The nanobody covers a patch on a cyanobacterial FHA domain protein made of helical segments, a short stretch of strand and the loop near the end of the chain. Acidic and nonpolar side chains lie side by side on this surface.

Target sequence: MLNLPPSNNSGDRALQFLKSYPAISRSLLLDCGHDIDKISTLVEPILEAPKRCAASYYIQAVTTGRTAFLTTNLPSPNQAQLTAIASTWLIGRSRNCAIEFPHPSVSRCHAVIGHSPSEGFYLMDVGSSNGTFLNGEQLPVLERRSLEDGNSIAFSHLPVEFFVVSMKDGFTDWGETTCAG

Starting nanobody: QVQLVETGGGLVQTGGSLRLSCKASGRTSNVYLYGWFRQAPGKERDFVAKIKVISSSTTYADSVKGRFTISRDNASNMVYLLMNNLKPEDTAVYYCAARSKLPYYGGYISFKDYWGQGTQVTVSS

The two are predicted to dock like this:
Amino acid sequence: MLNLPPSNNSGDRALQFLKSYPAISRSLLLDCGHDIDKISTLVEPILEAPKRCAASYYIQAVTTGRTAFLTTNLPSPNQAQLTAIASTWLIGRSRNCAIEFPHPSVSRCHAVIGHSPSEGFYLMDVGSSNGTFLNGEQLPVLERRSLEDGNSIAFSHLPVEFFVVSMKDGFTDWGETTCAG
Amino acid sequence: QVQLVETGGGLVQTGGSLRLSCKASGRTSNVYLYGWFRQAPGKERDFVAKIKVISSSTTYADSVKGRFTISRDNASNMVYLLMNNLKPEDTAVYYCAARSKLPYYGGYISFKDYWGQGTQVTVSS
């Protein structure tokens, strides 16, 4: 979670977010046409993930349609972090994972979260010792399962809530011409 | 949850000026942008102008550029449309509008539009 001052000023929080994450910010600025109002609309839900999370941990997937990344409070519940922009993210105990989860019951390479245009976000177990669970059901190894906002994931017995923030259906304001028509 | 009340309409001669006002009340903290639309008799409601809340960025329909100015006073929740050099084709009912962000739900960002009851502007030749 970003440590922002208590404020209803969405513009200031959006600017602080962009400043804090410059690699992702370049893609967000491009995707939103350098429109701070559109960026703020995306950032506000991103910042709300800690308030939504009933479990200790969450993973939140973010997409503009063109750009995707994850945010998470793993491994520290009080500190949010972001992944690099990608289409797949390895989760496990290894330092080489996009999300490091250093609990002994979690495999070095435990699971993958992925994103594709045709499937959206998905979860896949990649040979974990103790299993990957979606909404209480264990995933067969190397089988993709669709992820949706509010899903419950477990790596081993360790629960992680899953959230989505999506803007990909076109964000056209009054008086703007849609490019994709 | 957002109420909009327009005032300032009336009868004016060609070349004249009017200022429309819109008082916004209710849950205005979620409003993303405000705007003005107009509807002439027998025609569809047309976009006139908008102003974005965070950036104060403004956009105008081509037919009013250079003549109309939208502005906003955040402290009073007022939105204004200053109309200069009015023409008979500007005759219409003018509606204040607000686009509000809905509470986050289901992973998708969405909006709801709110409308005032309108105020008549009549431009005589």

Structures and outcomes are all computed, so each verdict rests on a predicted interface and not on a measured affinity. Residues are numbered sequentially along each chain, without an antibody numbering scheme. Each variant is built on and compared with the working design, the best so far, which is initially the starting nanobody.

The first variant, L33I with F111Y, underperforms in silico. In CDR1, Ile33 keeps leucine's contacts with target Asp173 and Trp174. In CDR3, Phe111 rests on target Thr41 and Phe171, whereas Tyr111 finds no stable partner, perhaps because its hydroxyl suits that spot poorly.

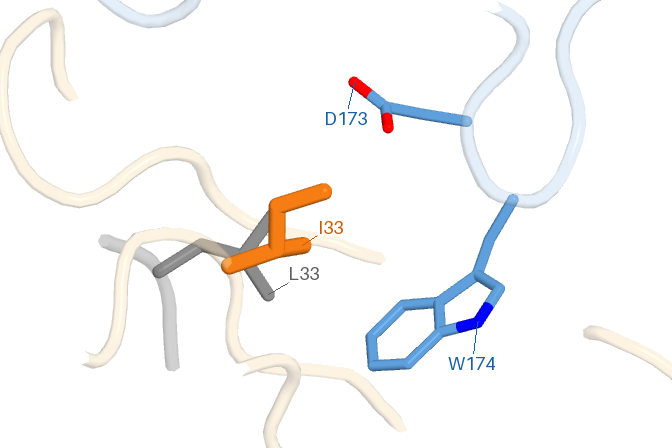
L33I beside target Asp173 and Trp174, with the old side chain gray, the new one orange and target residues blue. Here and below, any dashes link polar atoms that lie close in one sampled model; some don't hold up in repeat predictions, and the text doesn't count them.

I54S with K101R is predicted to bind much more weakly. CDR2's Ile54 lies against target Ser10, Gly11 and Asp37. Serine hydrogen bonds to Asp37 but gives up that packing, and neighboring Ser55 loses its own bonds to Asp37. A new hydrogen bond from CDR3's Arg101 to target Thr41 apparently cannot compensate.

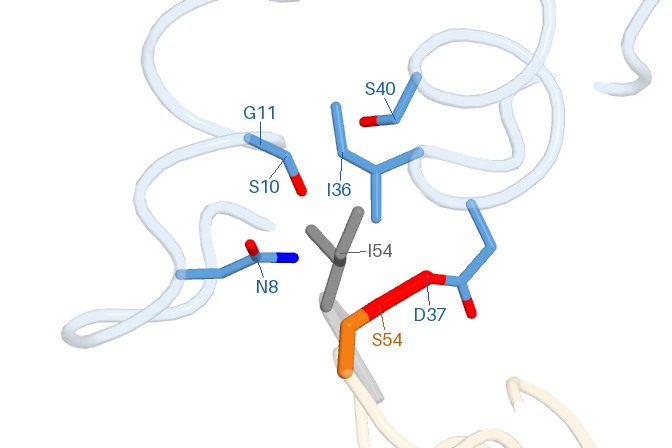
I54S near target Ser10, Gly11 and Asp37.

Pairing I54L with I109P is expected to hurt badly, and the model cannot place the binder reliably. CDR3's Ile109 normally contacts target Thr41, Leu42 and Met167 and forms a backbone hydrogen bond with Ser166. Proline lacks an amide hydrogen and could disrupt that pairing, though the change at 54 may also contribute.

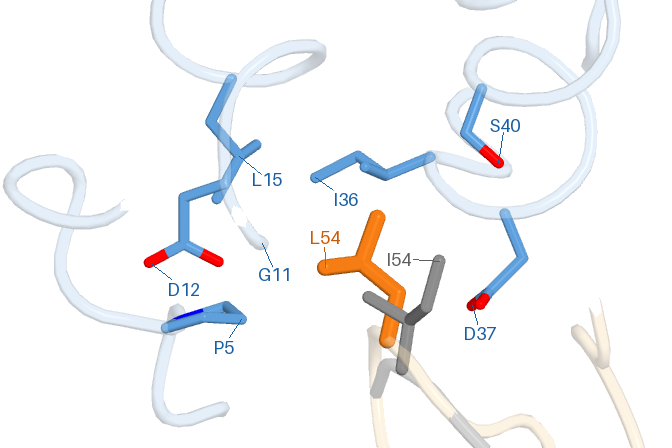
I54L near target Gly11, Ile36 and Asp37.

L102D and F111A together underperform severely in silico, again leaving the binding mode uncertain. Binder Leu102 has no lasting target contact to lose, so a plausible cause is that alanine is too short to replace Phe111 against target Thr41 and Phe171.

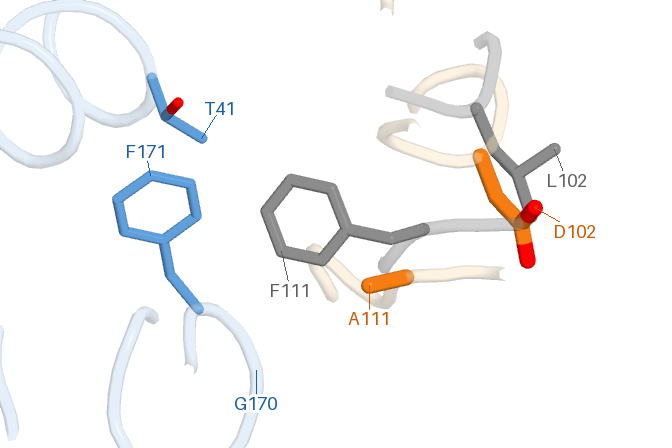
F111A and L102D, with target Thr41, Gly170 and Phe171.

G106R with F111E is predicted to diminish binding sharply. No trustworthy pose emerges. CDR3's Gly106 only grazes target Asp149, while glutamate at 111 would bring a negative charge to a largely nonpolar contact on an acidic target, which seems the likelier problem.

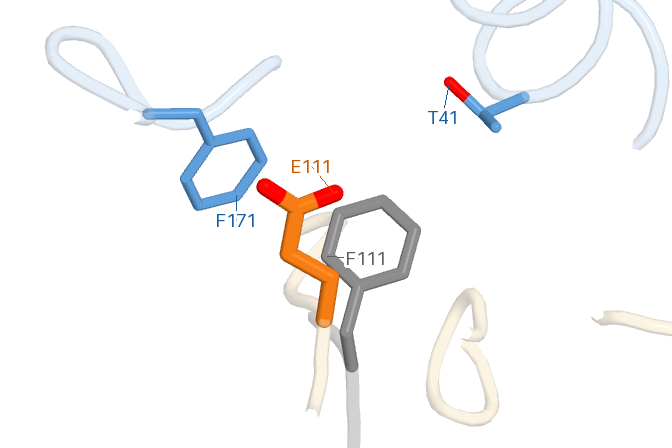
F111E beside target Thr41 and Phe171.

The combination of K50R and A98V outperforms the starting nanobody in silico and becomes the working design. Like the lysine, CDR2's Arg50 lies against target Trp174 and hydrogen bonds to its backbone, but the salt bridge to Glu176 disappears. Val98, like alanine, only brushes Trp174. Binder Thr59 now meets target Gly175, yet other contacts fade, so the gain has no clear explanation.

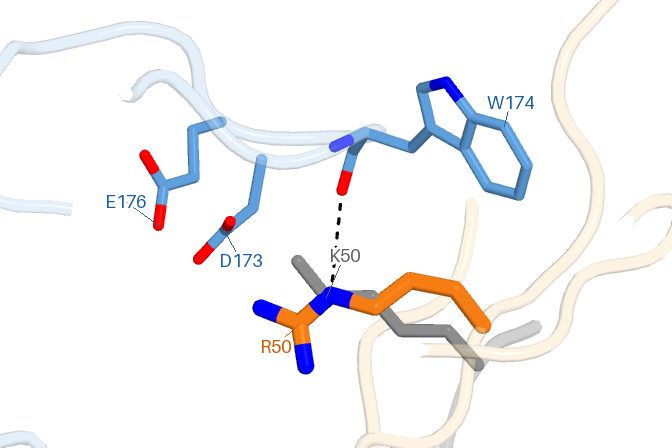
K50R among target Asp173, Trp174 and Glu176.

G35I, V53K, I54S and K101I together are expected to hurt greatly, and the binder has no dependable placement. In the working design, Ile54 contacts target Ile36 and Asp37, and Lys101 forms a salt bridge with target Glu44. Both side chains are replaced, as are two with only marginal contacts, so blame cannot be assigned.

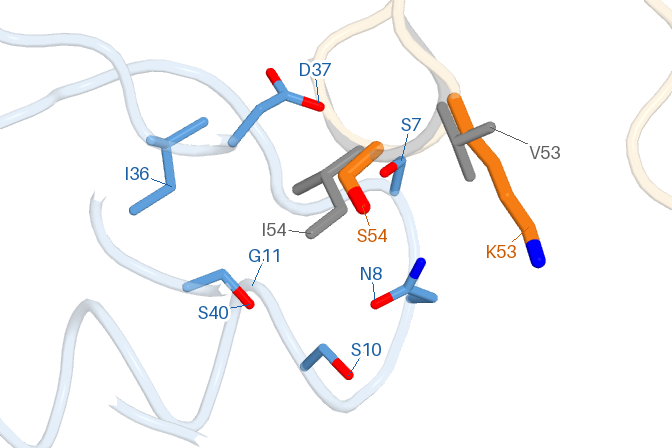
I54S and V53K near target Ile36 and Asp37, with the variant laid onto the earlier design's pose.

With Y32S and A97F, the nanobody is predicted to bind more weakly. CDR1's Tyr32 spans target Asp37, Phe171 and Asp173 and hydrogen bonds to the last, whereas serine scarcely reaches Asp37. Phe97 touches target Trp174, as alanine already does, while binder Arg50 loses its packing there. Losing the tyrosine's reach is a likely cost.

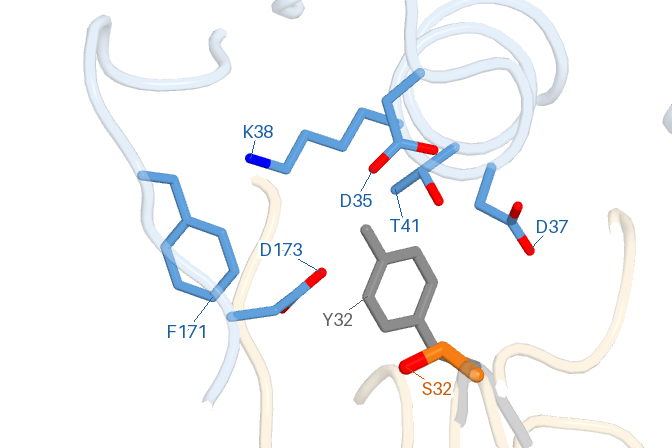
Y32S with target Asp37, Phe171 and Asp173.

T59Y plus K101I underperforms by a wide margin in silico. CDR2's Tyr59 keeps threonine's contact with target Gly175. Ile101 settles against target Thr41, Glu44 and Pro45 but cannot form lysine's salt bridge, suggesting that charge matters more here than extra packing.

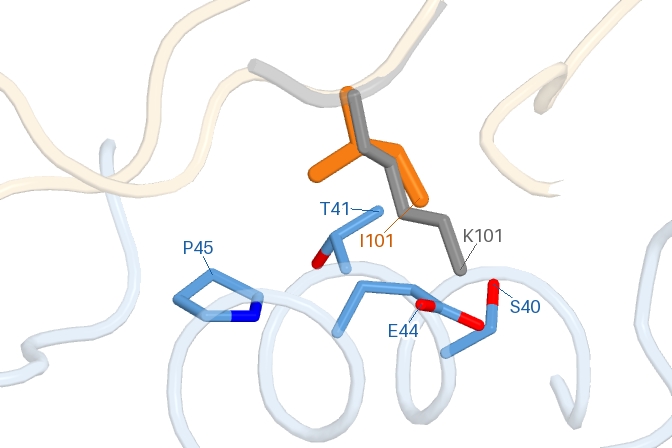
K101I near target Thr41, Glu44 and Pro45, with the old binder laid onto the new pose.

L33K with G106Y is predicted to diminish binding. Lys33 stays on target Trp174 and gains a salt bridge to Glu176, but leaves Asp173. Binder Tyr32 and Arg50 lose their hydrogen bonds to the same target loop, which may outweigh the new charge pair. Tyr106, like glycine, hardly meets target Asp149.

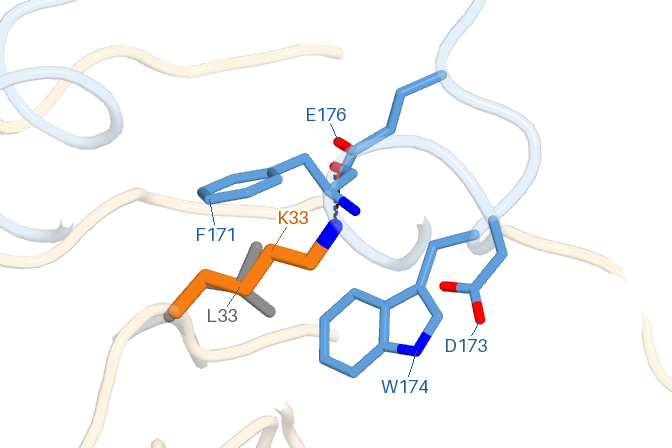
L33K beside target Asp173, Trp174 and Glu176.

The mutations V53R and I109V are expected to hurt. CDR2's Arg53 makes only glancing contacts. Val109 preserves the backbone bond to target Ser166 and still touches Thr41, but no longer reaches Leu42 or Met167, so the shorter side chain probably underfills this nonpolar site.

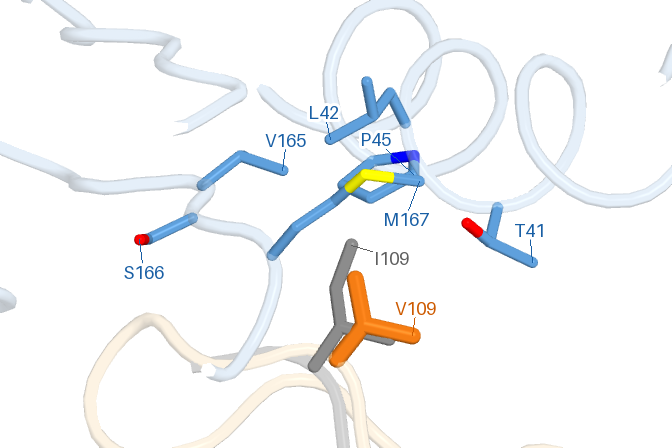
I109V with target Thr41, Leu42, Ser166 and Met167.

A variant carrying Y32M, K101F, Y104F and I109K is predicted to bind far more weakly. The binder shifts position. Met32 loses the hydrogen bond to target Asp173, Phe101 loses the salt bridge to Glu44, and CDR3's Phe104 lacks tyrosine's bonds to the backbone of Val164 and Val165. Lys109 finds no steady partner, and binder Gly107 lets go of target Ser166. The damage is too widespread to pin on one mutation.

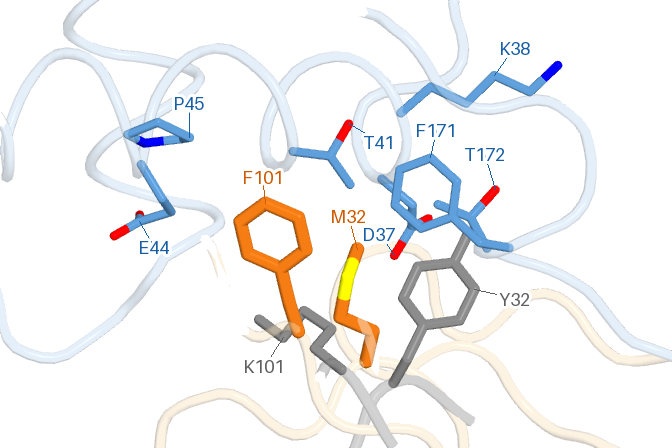
Y32M and K101F near target Asp37, Thr41, Glu44 and Phe171.

L33W combined with I54L underperforms in silico. Trp33 hydrogen bonds to target Asp173 and contacts Trp174, but binder Tyr32 loses its own bond to Asp173, and Arg50 no longer packs against Trp174. Leu54 keeps its hold on target Asp37 while trading Ile36 for Gly11. The bulky indole may be unsettling its neighbors.

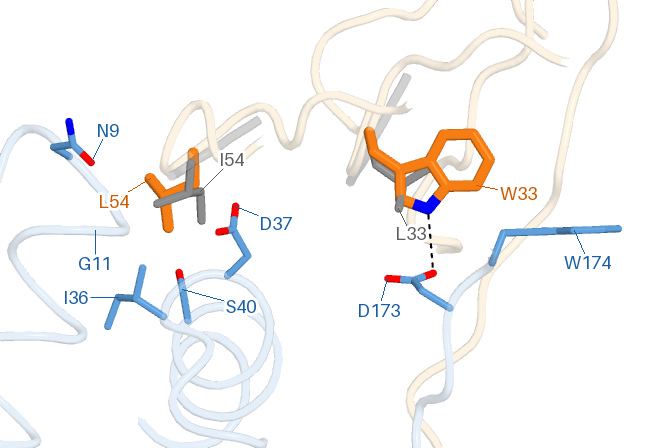
I54L and L33W with target Gly11, Ile36, Asp37, Asp173 and Trp174.

I109L with F111V is predicted to diminish binding substantially. Leu109 retains isoleucine's contacts and adds target Val165 and Phe171, while Val111 still touches Phe171. The contacts do not explain the drop, and they show that touching more residues need not mean a better fit.

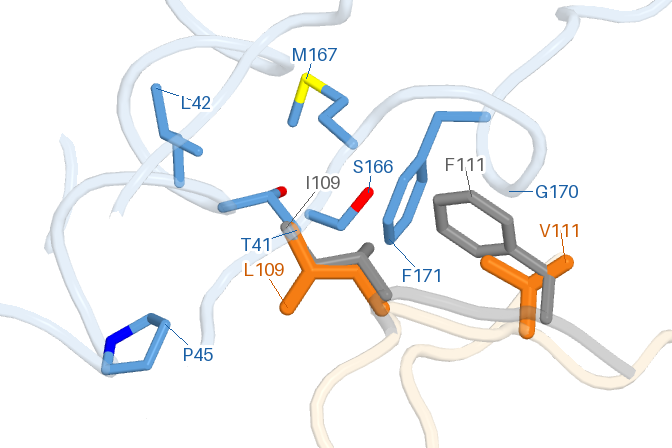
I109L and F111V near target Leu42, Met167 and Phe171.

K101R with Y104L is predicted to boost binding, and both mutations join the working design. Arg101 stays on target Thr41 and moves the salt bridge from Glu44 to Glu48. Leu104 keeps target Pro45 but gives up tyrosine's hydrogen bonds to the strand, while binder Ile109 gains contacts with target Pro45 and Val165. The smaller residue may let CDR3 settle more snugly. K101R also appears in the earlier poor pairing with I54S, which hints that the serine is at fault there.

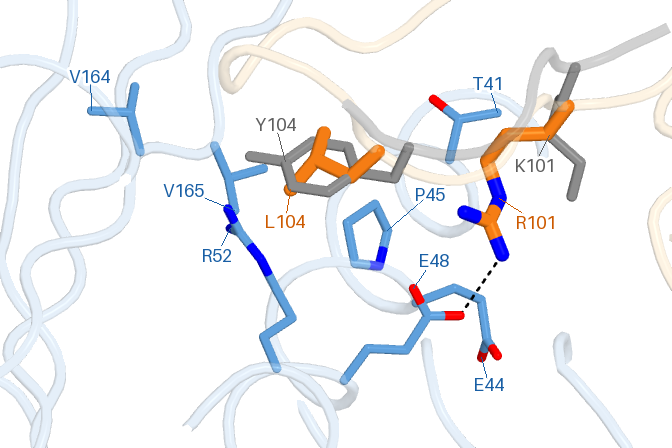
Y104L and K101R with target Thr41, Glu44, Pro45 and Glu48.

Together, R99K, G106R, Y108R and F111M are predicted to bind more tightly and are carried forward. Lys99 preserves arginine's hydrogen bond to the backbone of target Thr172 and its contact with Trp174. Arg106 forms a salt bridge with target Glu148, where glycine offers no side chain, and Arg108 exchanges packing on target Ser166 and Lys168 for a salt bridge with Asp169. Met111 covers target Thr41 and Phe171 as phenylalanine does. Charge complementarity plausibly drives the gain, although no mutation is tested alone. G106R's presence here also points to F111E as the trouble in their earlier pairing.

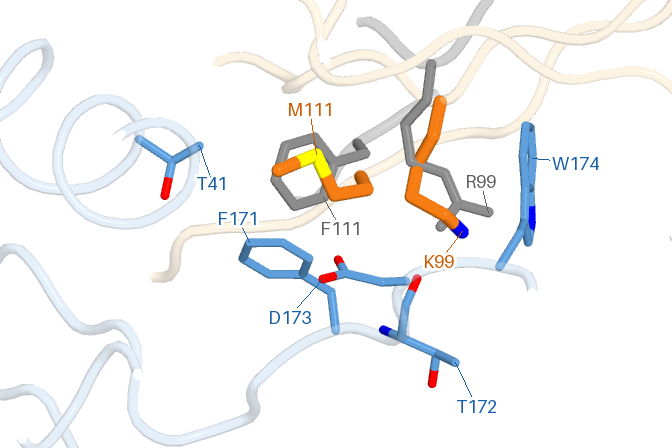
R99K and F111M near target Thr41, Phe171, Thr172 and Trp174.

This last variant is the best overall. It carries K50R, A98V, R99K, K101R, Y104L, G106R, Y108R and F111M, has a confidently modelled interface, and far outperforms the starting nanobody in silico.

Final nanobody: QVQLVETGGGLVQTGGSLRLSCKASGRTSNVYLYGWFRQAPGKERDFVARIKVISSSTTYADSVKGRFTISRDNASNMVYLLMNNLKPEDTAVYYCAVKSRLPLYRGRISMKDYWGQGTQVTVSS

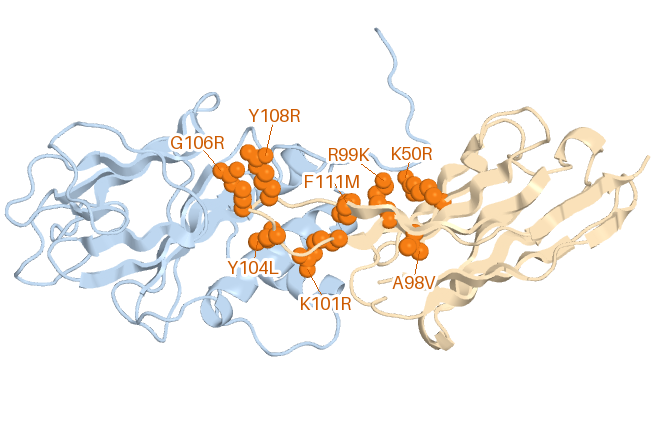
The final complex, with the target pale blue, the binder pale orange and side chains that differ from the start shown as orange spheres.

The predictions favor a binder that surrounds target Trp174, using Leu33, framework Phe37 and Phe47, Ala97, and the long basic side chains at 50 and 99. Around target Asp37 and Asp173, they favor keeping Tyr32, Lys52, Ile54 and Ser55, which combine packing with hydrogen bonds and salt bridges. Along the target strand, binder Gly107 and Ile109 pair their backbones with Ser166, and the isoleucine fills the nonpolar site by Leu42 and Met167. Binder position 111 does best with a sizeable nonpolar residue, phenylalanine or methionine, against target Phe171, and leucine serves at 104 against Pro45. Positive charge is favored at binder positions 101, 106 and 108, near the target's acidic residues.

The predictions disfavor variants that put small, polar or acidic residues at binder position 111, remove the charge at 101, or replace Tyr32, Leu33, Ile54 or Ile109, even with close relatives. Because every variant combines mutations, these preferences for individual positions remain inferences.